# Mutating a minibinder against Sigma-70 region 4

The target is region 4 of Sigma-70 from Bacillota, part of a protein that helps bacterial RNA polymerase recognize promoters. The site is mostly helical and combines two stretches of the chain, offering several positive charges alongside hydrophobic and aromatic side chains.

Target sequence: MTGEERKAKVHWLMRYRIAENRIERMKAEQERWRQRATSITQRPTYFQYRGKSDQEKMTKEERRRNAMAPVIIRGGRGLSMEDIVAEIEALDHDIQDMVDRALQLRRDIGQAIKALADDREQLVLYYKYCDGLYLEEICVKMGYSYQHLCRIHNRALISLKMSNDE

Starting binder, 78 residues: SVRRRARKIERAVLRAADENPPELDMNLDELLWRAPDSELVQEFVRRARELYKTDPRELRRYVRENVRRIAEALEDDD

In silico complex, binder last:
């Protein structure tokens, strides 16, 4: 098996963990948008001053300055609650699509693993690519040296048949 | 050459560490597969994973300080 073939199979097996990482990053981005929504709702203390009793307190020039003041993130986010909600909802949709893709990837990878004849090869690939264990953690769990684990992993890759998307 | 190999390893590891933990794992695992008997490589991979979780700035320093030694440990394959 060539180095290129090996890398292709490893990348194919990693697709589930790559998708999971992307989901995690999208959820983190969505949480940052939710914090922006919270910040907007918690700013009204002095907006209420401006909108309530502040009609009498705010000079004409203060209103112009507030209306013309650059929002620090004007390039992106000036920004209405409507814009923030729309972004949160778009991320929800994208996250759900990626979750559905990740579940399908896990099934496809799991089926390829189950097609291996050797139970040790199946377990090593399942720990590594489905459970996300590092090689050193797998060594501890199975009582193997790195050398022995690498031999099993390499034999599993030789036998593995990639399906569907490649 | 050892210097070119060290730069390649450094670039691969640090680029992946910024935004792509699964790719970082792949790159570190590749080092282990090339030198499974090397305690130096084993320790490098273990420390790099740990620093990624706890101190990414120190990860950069650690990788840069050690990558030449790792490249030398892989020299027999090239």
């Amino acid at each position: 098996m060539t180095g290129e073939e090996r890398k292709a199979k490893v990348h194919w097996l990693m697709r589930y963990r790559i998708a999971e990482n992307r989901i995690e990053r999208m959820k983190a981005e969505q949480e940052r948008w939710r914090q922006r929504a919270t910040s907007i709702t918690q700013r009204p203390t002095y907006f209420q001053y401006r909108g309530k009793s502040d009609q009498e307190k705010m000079t004409k020039e203060e209103r112009r300055r507030n209306a013309m003041a650059p929002v620090i993130i004007r390039g992106g986010r000036g920004l209405s609650m409507e814009d923030i909600v729309a972004e949160i909802e778009a991320l929800d949709h994208d996250i759900q699509d990626m979750v559905d893709r990740a579940l399908q990837l896990r099934r496809d990878i799991g089926q390829a693993i189950k097609a291996l004849a050797d139970d040790r090869e199946q377990l090593v690939l399942y720990y590594k690519y489905c459970d996300g264990l590092y090689l050193e953690e797998i060594c501890v769990k199975m009582g193997y040296s790195y050398q022995h684990l690498c031999r099993i992993h390499n034999r599993a890759l030789i036998s593995l048949k990639m399906s569907n998307d490649e | 050459s050892v210097r070119r190999r060290a730069r390649k390893i450094e670039r691969a590891v640090l680029r992946a560490a910024d935004e792509n933990p699964p790719e970082l794992d792949m790159n570190l695992d590749e080092l282990l597969w090339r030198a499974p008997d090397s305690e130096l490589v084993q320790e490098f991979v273990r420390r790099a994973r740990e620093l990624y979780k706890t101190d990414p700035r120190e990860l950069r320093r650690y990788v840069r300080e050690n990558v030449r030694r790792i490249a030398e440990a892989l020299e027999d394959d090239d």

All structures and outcomes here are model predictions, and experiments might show different effects on binding. Each round makes one mutation in the template, meaning the best binder so far, and ranks the result against it.

## Round 1: Glu19→Met

Q: What happens when a glutamate in the binder's first helix becomes methionine?

A: Glu19→Met ranks higher and becomes the template. Glu19 hydrogen-bonds to target Arg25 through its backbone, whereas Met19 only grazes that residue here. Binder Glu30 also loses its salt bridge to target Arg6, so the contacts don't explain the gain.

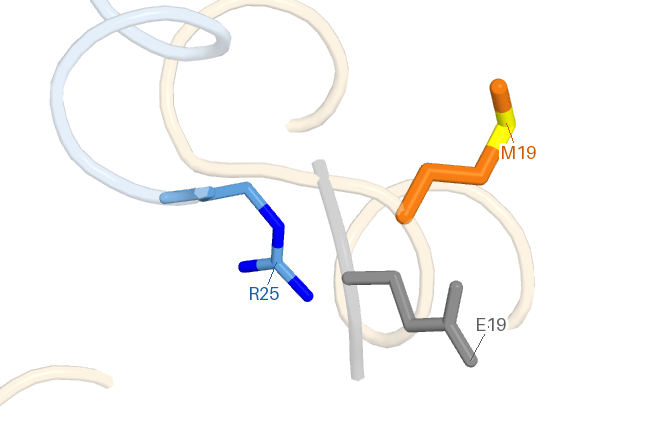
Glu19→Met beside target Arg25, with the old side chain in gray, the new one in orange and target residues in blue. Each close-up shows one of several predicted models, with close polar atoms joined by dashes; only those that persist from model to model count as bonds in the text.

## Round 2: Pro56→Lys

Q: Does a lysine in the binder's fourth helix make a difference?

A: Pro56→Lys ranks lower. Neither residue keeps a steady contact with the target, so the interface offers no explanation. The proline may help shape the binder itself.

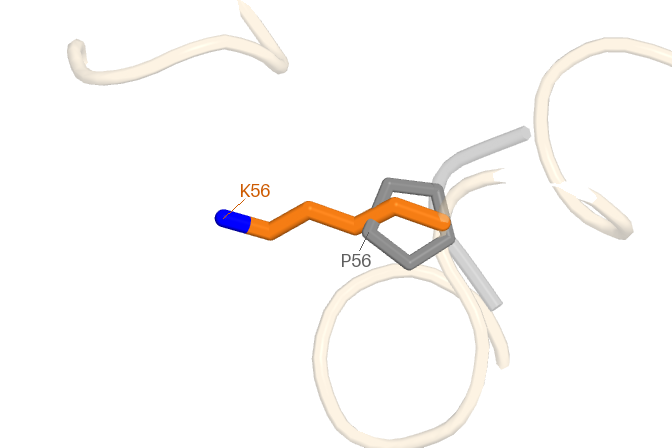
Pro56→Lys, with no target residue close enough to draw.

## Round 3: Trp33→Gln

Q: Can glutamine stand in for the tryptophan in the binder's second helix?

A: Trp33→Gln ranks far lower. The tryptophan packs against target Val10, Leu135, Cys150 and His153. Glutamine hydrogen-bonds to Arg6, His153 and Asn154 and lies against Arg6 and Cys150, but loses Val10 and Leu135. Polar bonds seem a poor trade for a ring covering this partly hydrophobic patch.

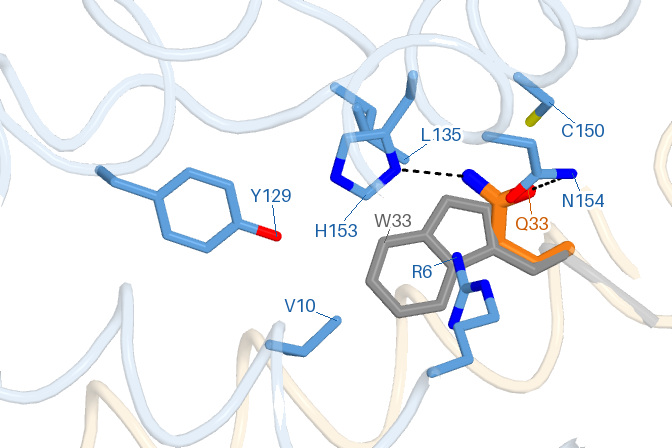
Trp33→Gln among target Arg6, Val10, Leu135, Cys150, His153 and Asn154.

## Round 4: Arg46→Met

Q: How does methionine compare with this arginine in the binder's third helix?

A: Arg46→Met ranks lower. Arginine only brushes target Glu136, while methionine rests against it, and binder Pro22 loses contact with target Arg17. A positive charge may suit the acidic neighbor better, even without a salt bridge.

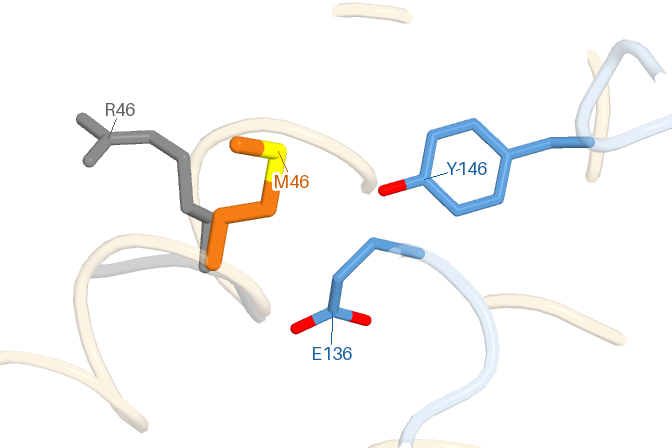
Arg46→Met near target Glu136 and Tyr146.

## Round 5: Asp29→Val

Q: What if an aspartate in the second helix turns hydrophobic?

A: Asp29→Val ranks far lower. Asp29 forms a salt bridge with target Lys128 and sits against Leu135. The valine variant has no reliably predicted placement, so its contacts can't be read. Losing the charge pair is a plausible cause, and valine's branching is also unfavorable in helices.

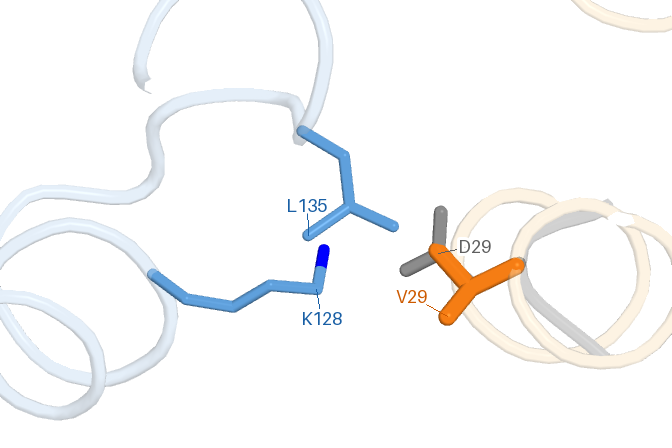
Asp29→Val laid onto the earlier design's pose, beside target Lys128 and Leu135.

## Round 6: Leu32→Met

Q: How does a more flexible hydrophobic side chain fare in the second helix?

A: Leu32→Met ranks about level, and the template keeps leucine. Methionine retains the contact with target Tyr146 and adds Leu135. Binder Glu30 gains a salt bridge to target Arg6 and touches Lys7, but binder Arg49 approaches the like-charged target Lys128. Either hydrophobic residue appears acceptable.

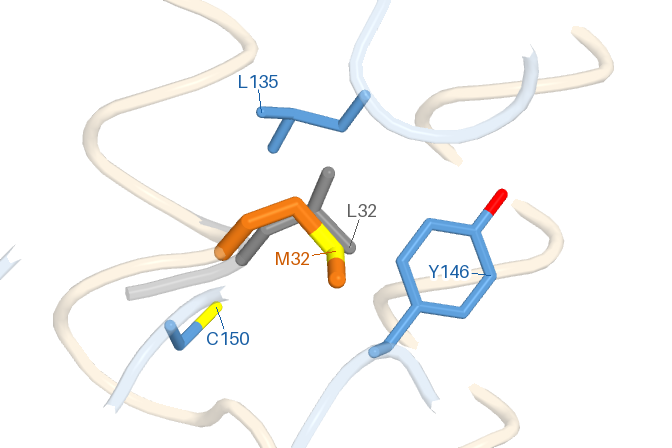
Leu32→Met near target Leu135, Tyr146 and Cys150.

## Round 7: Arg49→Asn

Q: What does a short, neutral side chain do at this third-helix position?

A: Arg49→Asn ranks lower. Arginine lies against target Tyr134 and Glu136, forming a salt bridge with the latter. Asparagine keeps only Tyr134, which binder Lys53 now touches too. Reaching and pairing with Glu136 probably takes both length and positive charge.

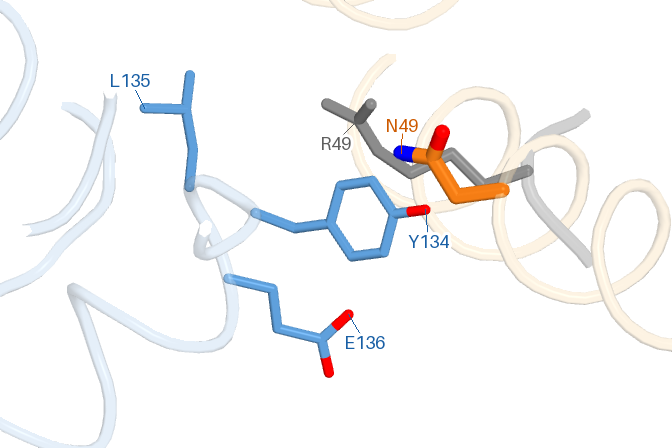
Arg49→Asn beside target Tyr134, Leu135 and Glu136.

## Round 8: Met26→Leu

Q: Are methionine and leucine interchangeable at position 26 of the second helix?

A: Met26→Leu ranks lower. Methionine spans target Val10, His11 and Met14, while leucine reaches only Met14. Both are hydrophobic, so the difference likely lies in shape, with the longer, unbranched chain following more of the target helix.

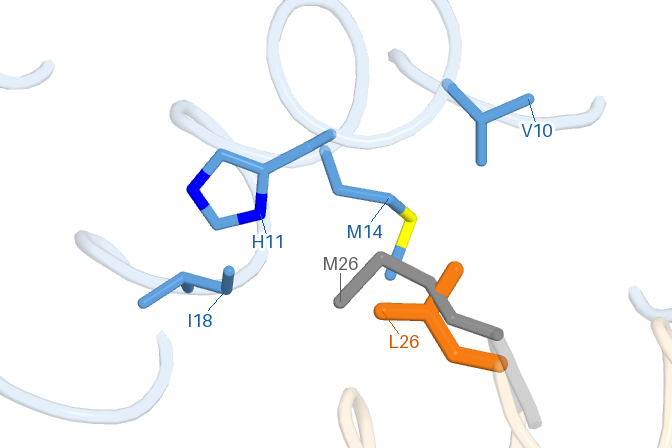
Met26→Leu near target Val10, His11, Met14 and Ile18.

## Round 9: Pro36→Asn

Q: What comes of placing asparagine in the loop after the binder's second helix?

A: Pro36→Asn ranks lower. Proline touches target Cys150, and asparagine touches both Cys150 and Gln147. However, binder Trp33 trades its Cys150 contact for target Asn154. The rigid proline may hold the loop in a shape that suits its neighbors.

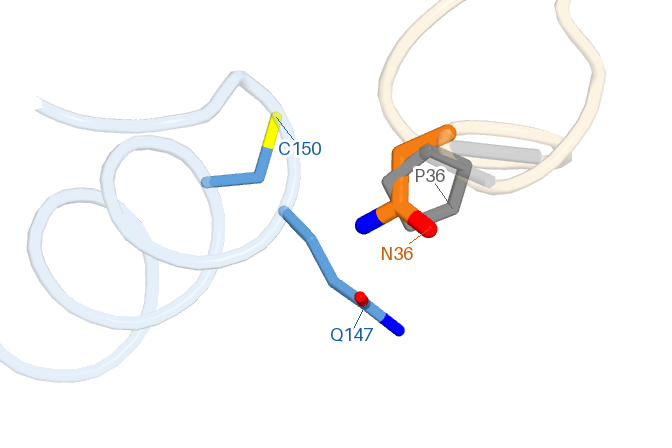
Pro36→Asn beside target Gln147 and Cys150.

## Round 10: Gln42→Val

Q: How does valine fare where the binder's third helix meets a target tyrosine?

A: Gln42→Val ranks far lower. Both residues pack against target Tyr146. Binder Asp37 loses contact with target Gln147, though the Pro36 backbone gains a hydrogen bond to it, and binder Glu30 picks up target Arg6 and Lys7. These shifts don't account for so large a drop, but a short, branched residue may sit poorly in this helix.

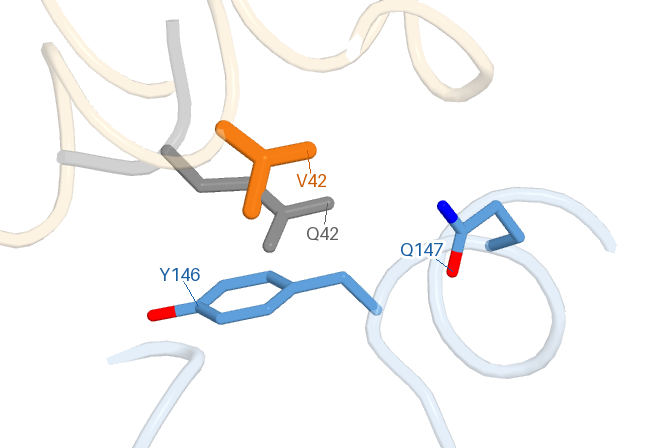
Gln42→Val near target Tyr146 and Gln147.

## Round 11: Gln42→Arg

Q: And what about arginine at the same position?

A: Gln42→Arg ranks lower. Contact with target Tyr146 persists, and binder Glu30 and Trp33 gain target Lys7 and Gly3, respectively. But Trp33 loses Cys150 and His153, binder Asp29 loses Leu135, and binder Arg49 nears the positive Lys128. With both replacements, touching Tyr146 seems insufficient: glutamine may better preserve the surrounding fit.

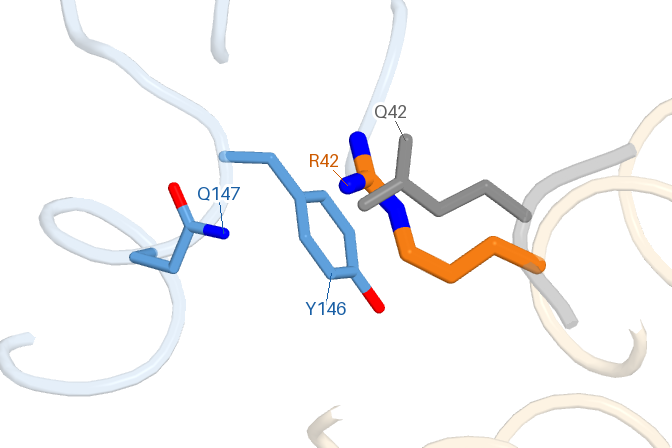
Gln42→Arg near target Tyr146 and Gln147.

## Round 12: Asp29→Gln

Q: Can a neutral polar residue do the job of binder Asp29?

A: Asp29→Gln ranks lower. Glutamine keeps the contact with target Leu135 but replaces the Lys128 salt bridge with hydrogen bonds to Lys128 and Tyr129. Binder Asp25 loses its bridge to target Arg17, and binder Arg49 packs less against Glu136 and nears Lys128. Together with the valine result, this suggests that the negative charge matters and that hydrogen bonds only partly replace it.

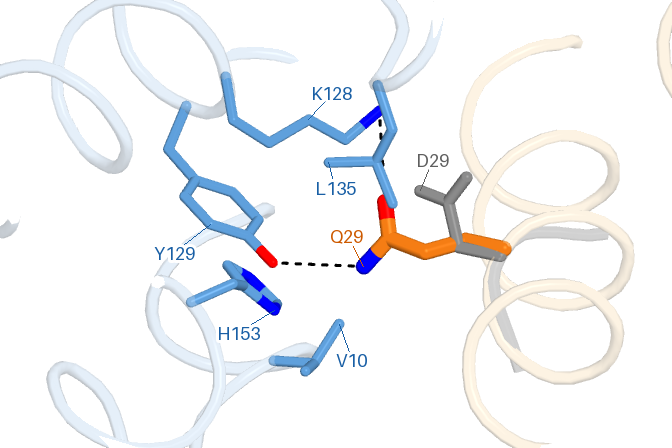
Asp29→Gln near target Lys128, Tyr129 and Leu135.

## Round 13: Pro22→Gly

Q: What follows from removing a proline ring early in the second helix?

A: Pro22→Gly ranks lower. Proline nestles against target Met14, Arg17, Ile18 and Asn21, while glycine makes only glancing contact with Met14, Ile18 and Asn21. Binder Asp25 also loses its salt bridge to Arg17. The ring probably supplies both packing surface and stiffness.

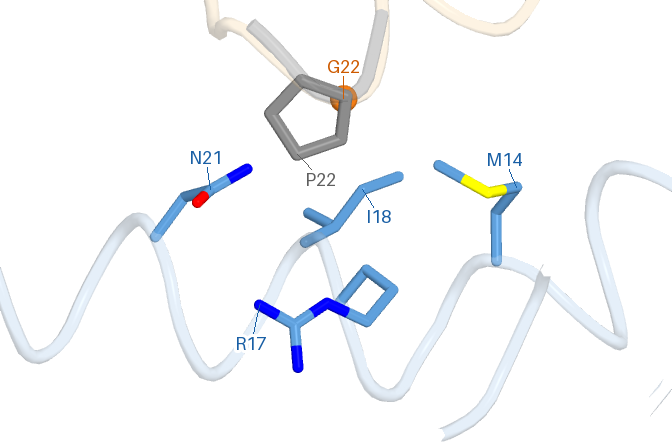
Pro22→Gly facing target Met14, Arg17, Ile18 and Asn21.

## Round 14: Trp33→Phe

Q: How does a smaller aromatic ring perform at binder position 33?

A: Trp33→Phe ranks higher and joins Met19 in the template. Phenylalanine keeps target Leu135, Cys150 and His153, exchanging Val10 for Arg6. Binder Glu30 gains a salt bridge to Arg6 and contact with Lys7, and binder Pro36 reaches target Gln147. Unlike glutamine, phenylalanine preserves the aromatic packing, and its smaller size may let nearby residues settle closer.

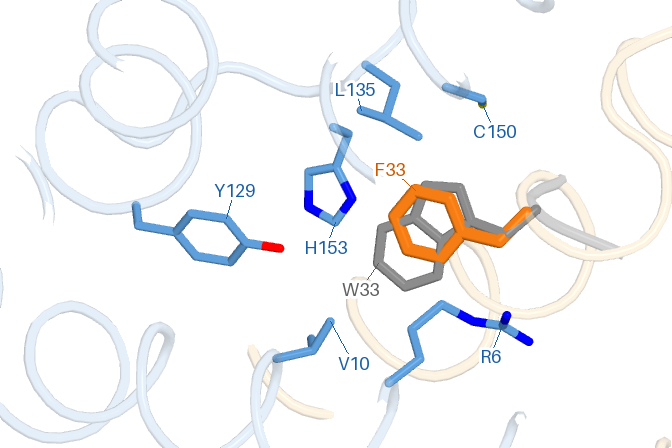
Trp33→Phe among target Arg6, Val10, Leu135, Cys150 and His153.

## Round 15: Pro21→Tyr

Q: What does a tyrosine do at the start of the second helix?

A: Pro21→Tyr ranks lower. Proline just skims target Asn21. Tyrosine packs against and hydrogen-bonds to target Tyr134, which also gains a hydrogen bond from binder Lys53 but loses contact with binder Asp25. The new contacts may not repay disturbing Asp25 or removing a proline well suited to starting a helix.

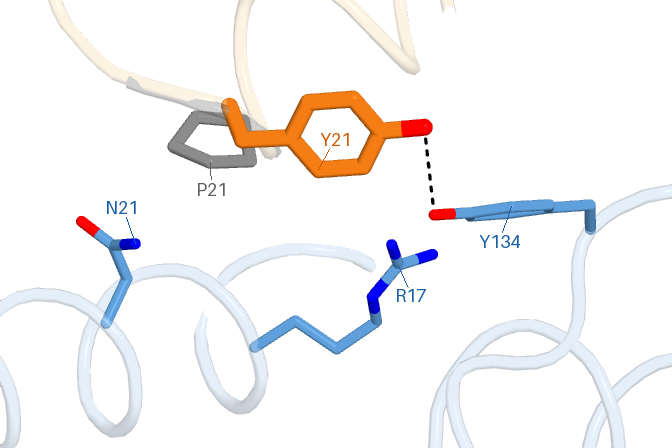
Pro21→Tyr near target Arg17, Asn21 and Tyr134.

## Round 16: Asp25→Asn

Q: What happens when this second-helix aspartate keeps its size but loses its charge?

A: Asp25→Asn ranks lower. Aspartate forms salt bridges with target Arg17 and Lys128 and lies against Tyr134, and asparagine retains only the Tyr134 contact. Binder Phe33 gains target Lys128, while binder Glu30 loses Lys7. With shape nearly unchanged, charge is the likely explanation.

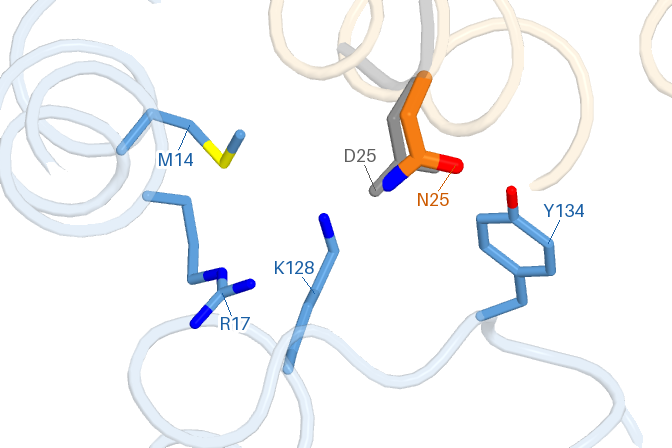
Asp25→Asn near target Arg17, Lys128 and Tyr134.

## Round 17: Pro36→Ile

Q: How does a hydrophobic replacement for the loop proline fare?

A: Pro36→Ile ranks far lower. Both residues touch target Gln147 and Cys150, but binder Asp37 loses Gln147 and binder Glu30 loses target Lys7. Polar and hydrophobic replacements both fall behind, which points to proline's backbone geometry, though the contacts don't explain the size of this drop.

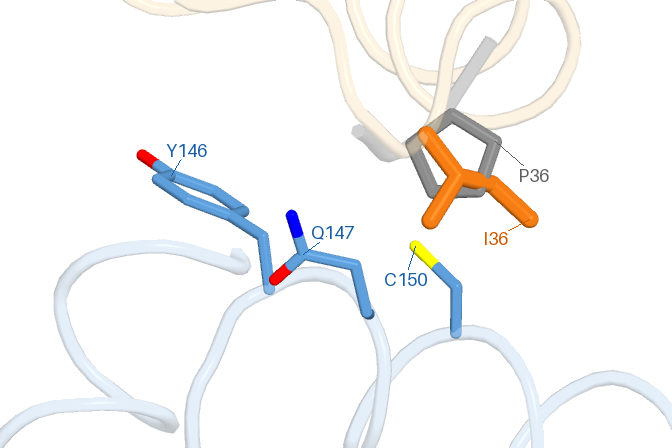
Pro36→Ile near target Tyr146, Gln147 and Cys150.

## Round 18: Asn20→Trp

Q: What does tryptophan bring to the loop between the binder's first two helices?

A: Asn20→Trp ranks far lower. Asparagine lightly touches target Asn21 and Arg25, whereas tryptophan packs against Arg25. The contacts leave the fall unexplained. Asparagine readily adopts turn conformations that a bulky tryptophan may resist.

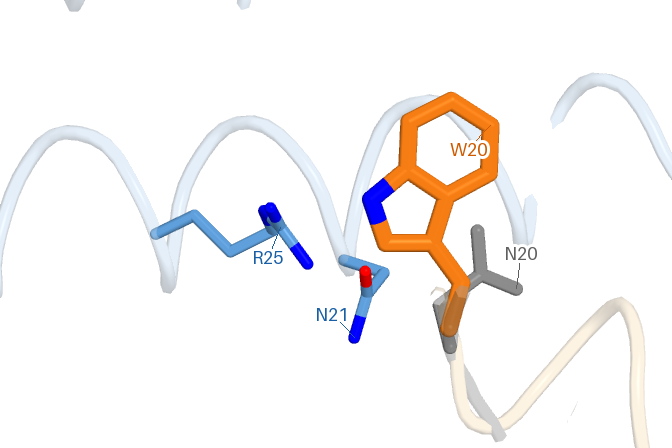
Asn20→Trp beside target Asn21 and Arg25.

## The resulting design

The best design carries Glu19→Met + Trp33→Phe. It ranks far higher than the starting binder, and its interface is predicted with confidence. In this model, the Met19 backbone hydrogen-bonds to target Arg25.

Final sequence: SVRRRARKIERAVLRAADMNPPELDMNLDELLFRAPDSELVQEFVRRARELYKTDPRELRRYVRENVRRIAEALEDDD

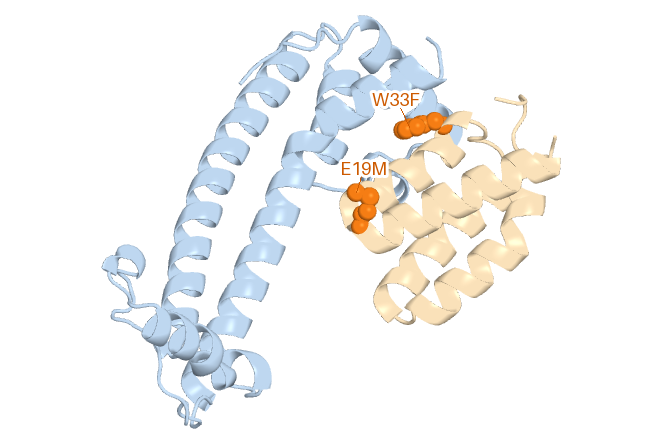
The whole final complex, with the target in pale blue, the binder in pale orange and the side chains that differ from the start as orange spheres.

## What this target wants

The predictions favor a second helix that combines negative charge with well-fitted hydrophobic groups. Binder Asp25 pairs with target Arg17 and Lys128, and binder Asp29 also pairs with Lys128. Binder Glu30 pairs with target Arg6, although that bridge comes and goes and is not tested directly.

For packing, the binder does best with a long methionine at 26 against target Val10, His11 and Met14, and a compact aromatic ring at 33 against Leu135, Cys150 and His153. Position 32 accepts leucine or methionine beside target Tyr146. In the third helix, the predictions favor Gln42 against that same tyrosine and arginines at 46 and 49 near target Glu136. Met19 is preferred to glutamate, for unclear reasons.

The predictions argue against neutralizing Asp25, Asp29 or either arginine, putting glutamine at 33, or using valine at 29 or 42. They also favor keeping binder Asn20 and the prolines at 21, 22, 36 and 56, probably in part because these residues shape the backbone. Extra contacts at a mutated position do not by themselves improve predicted binding.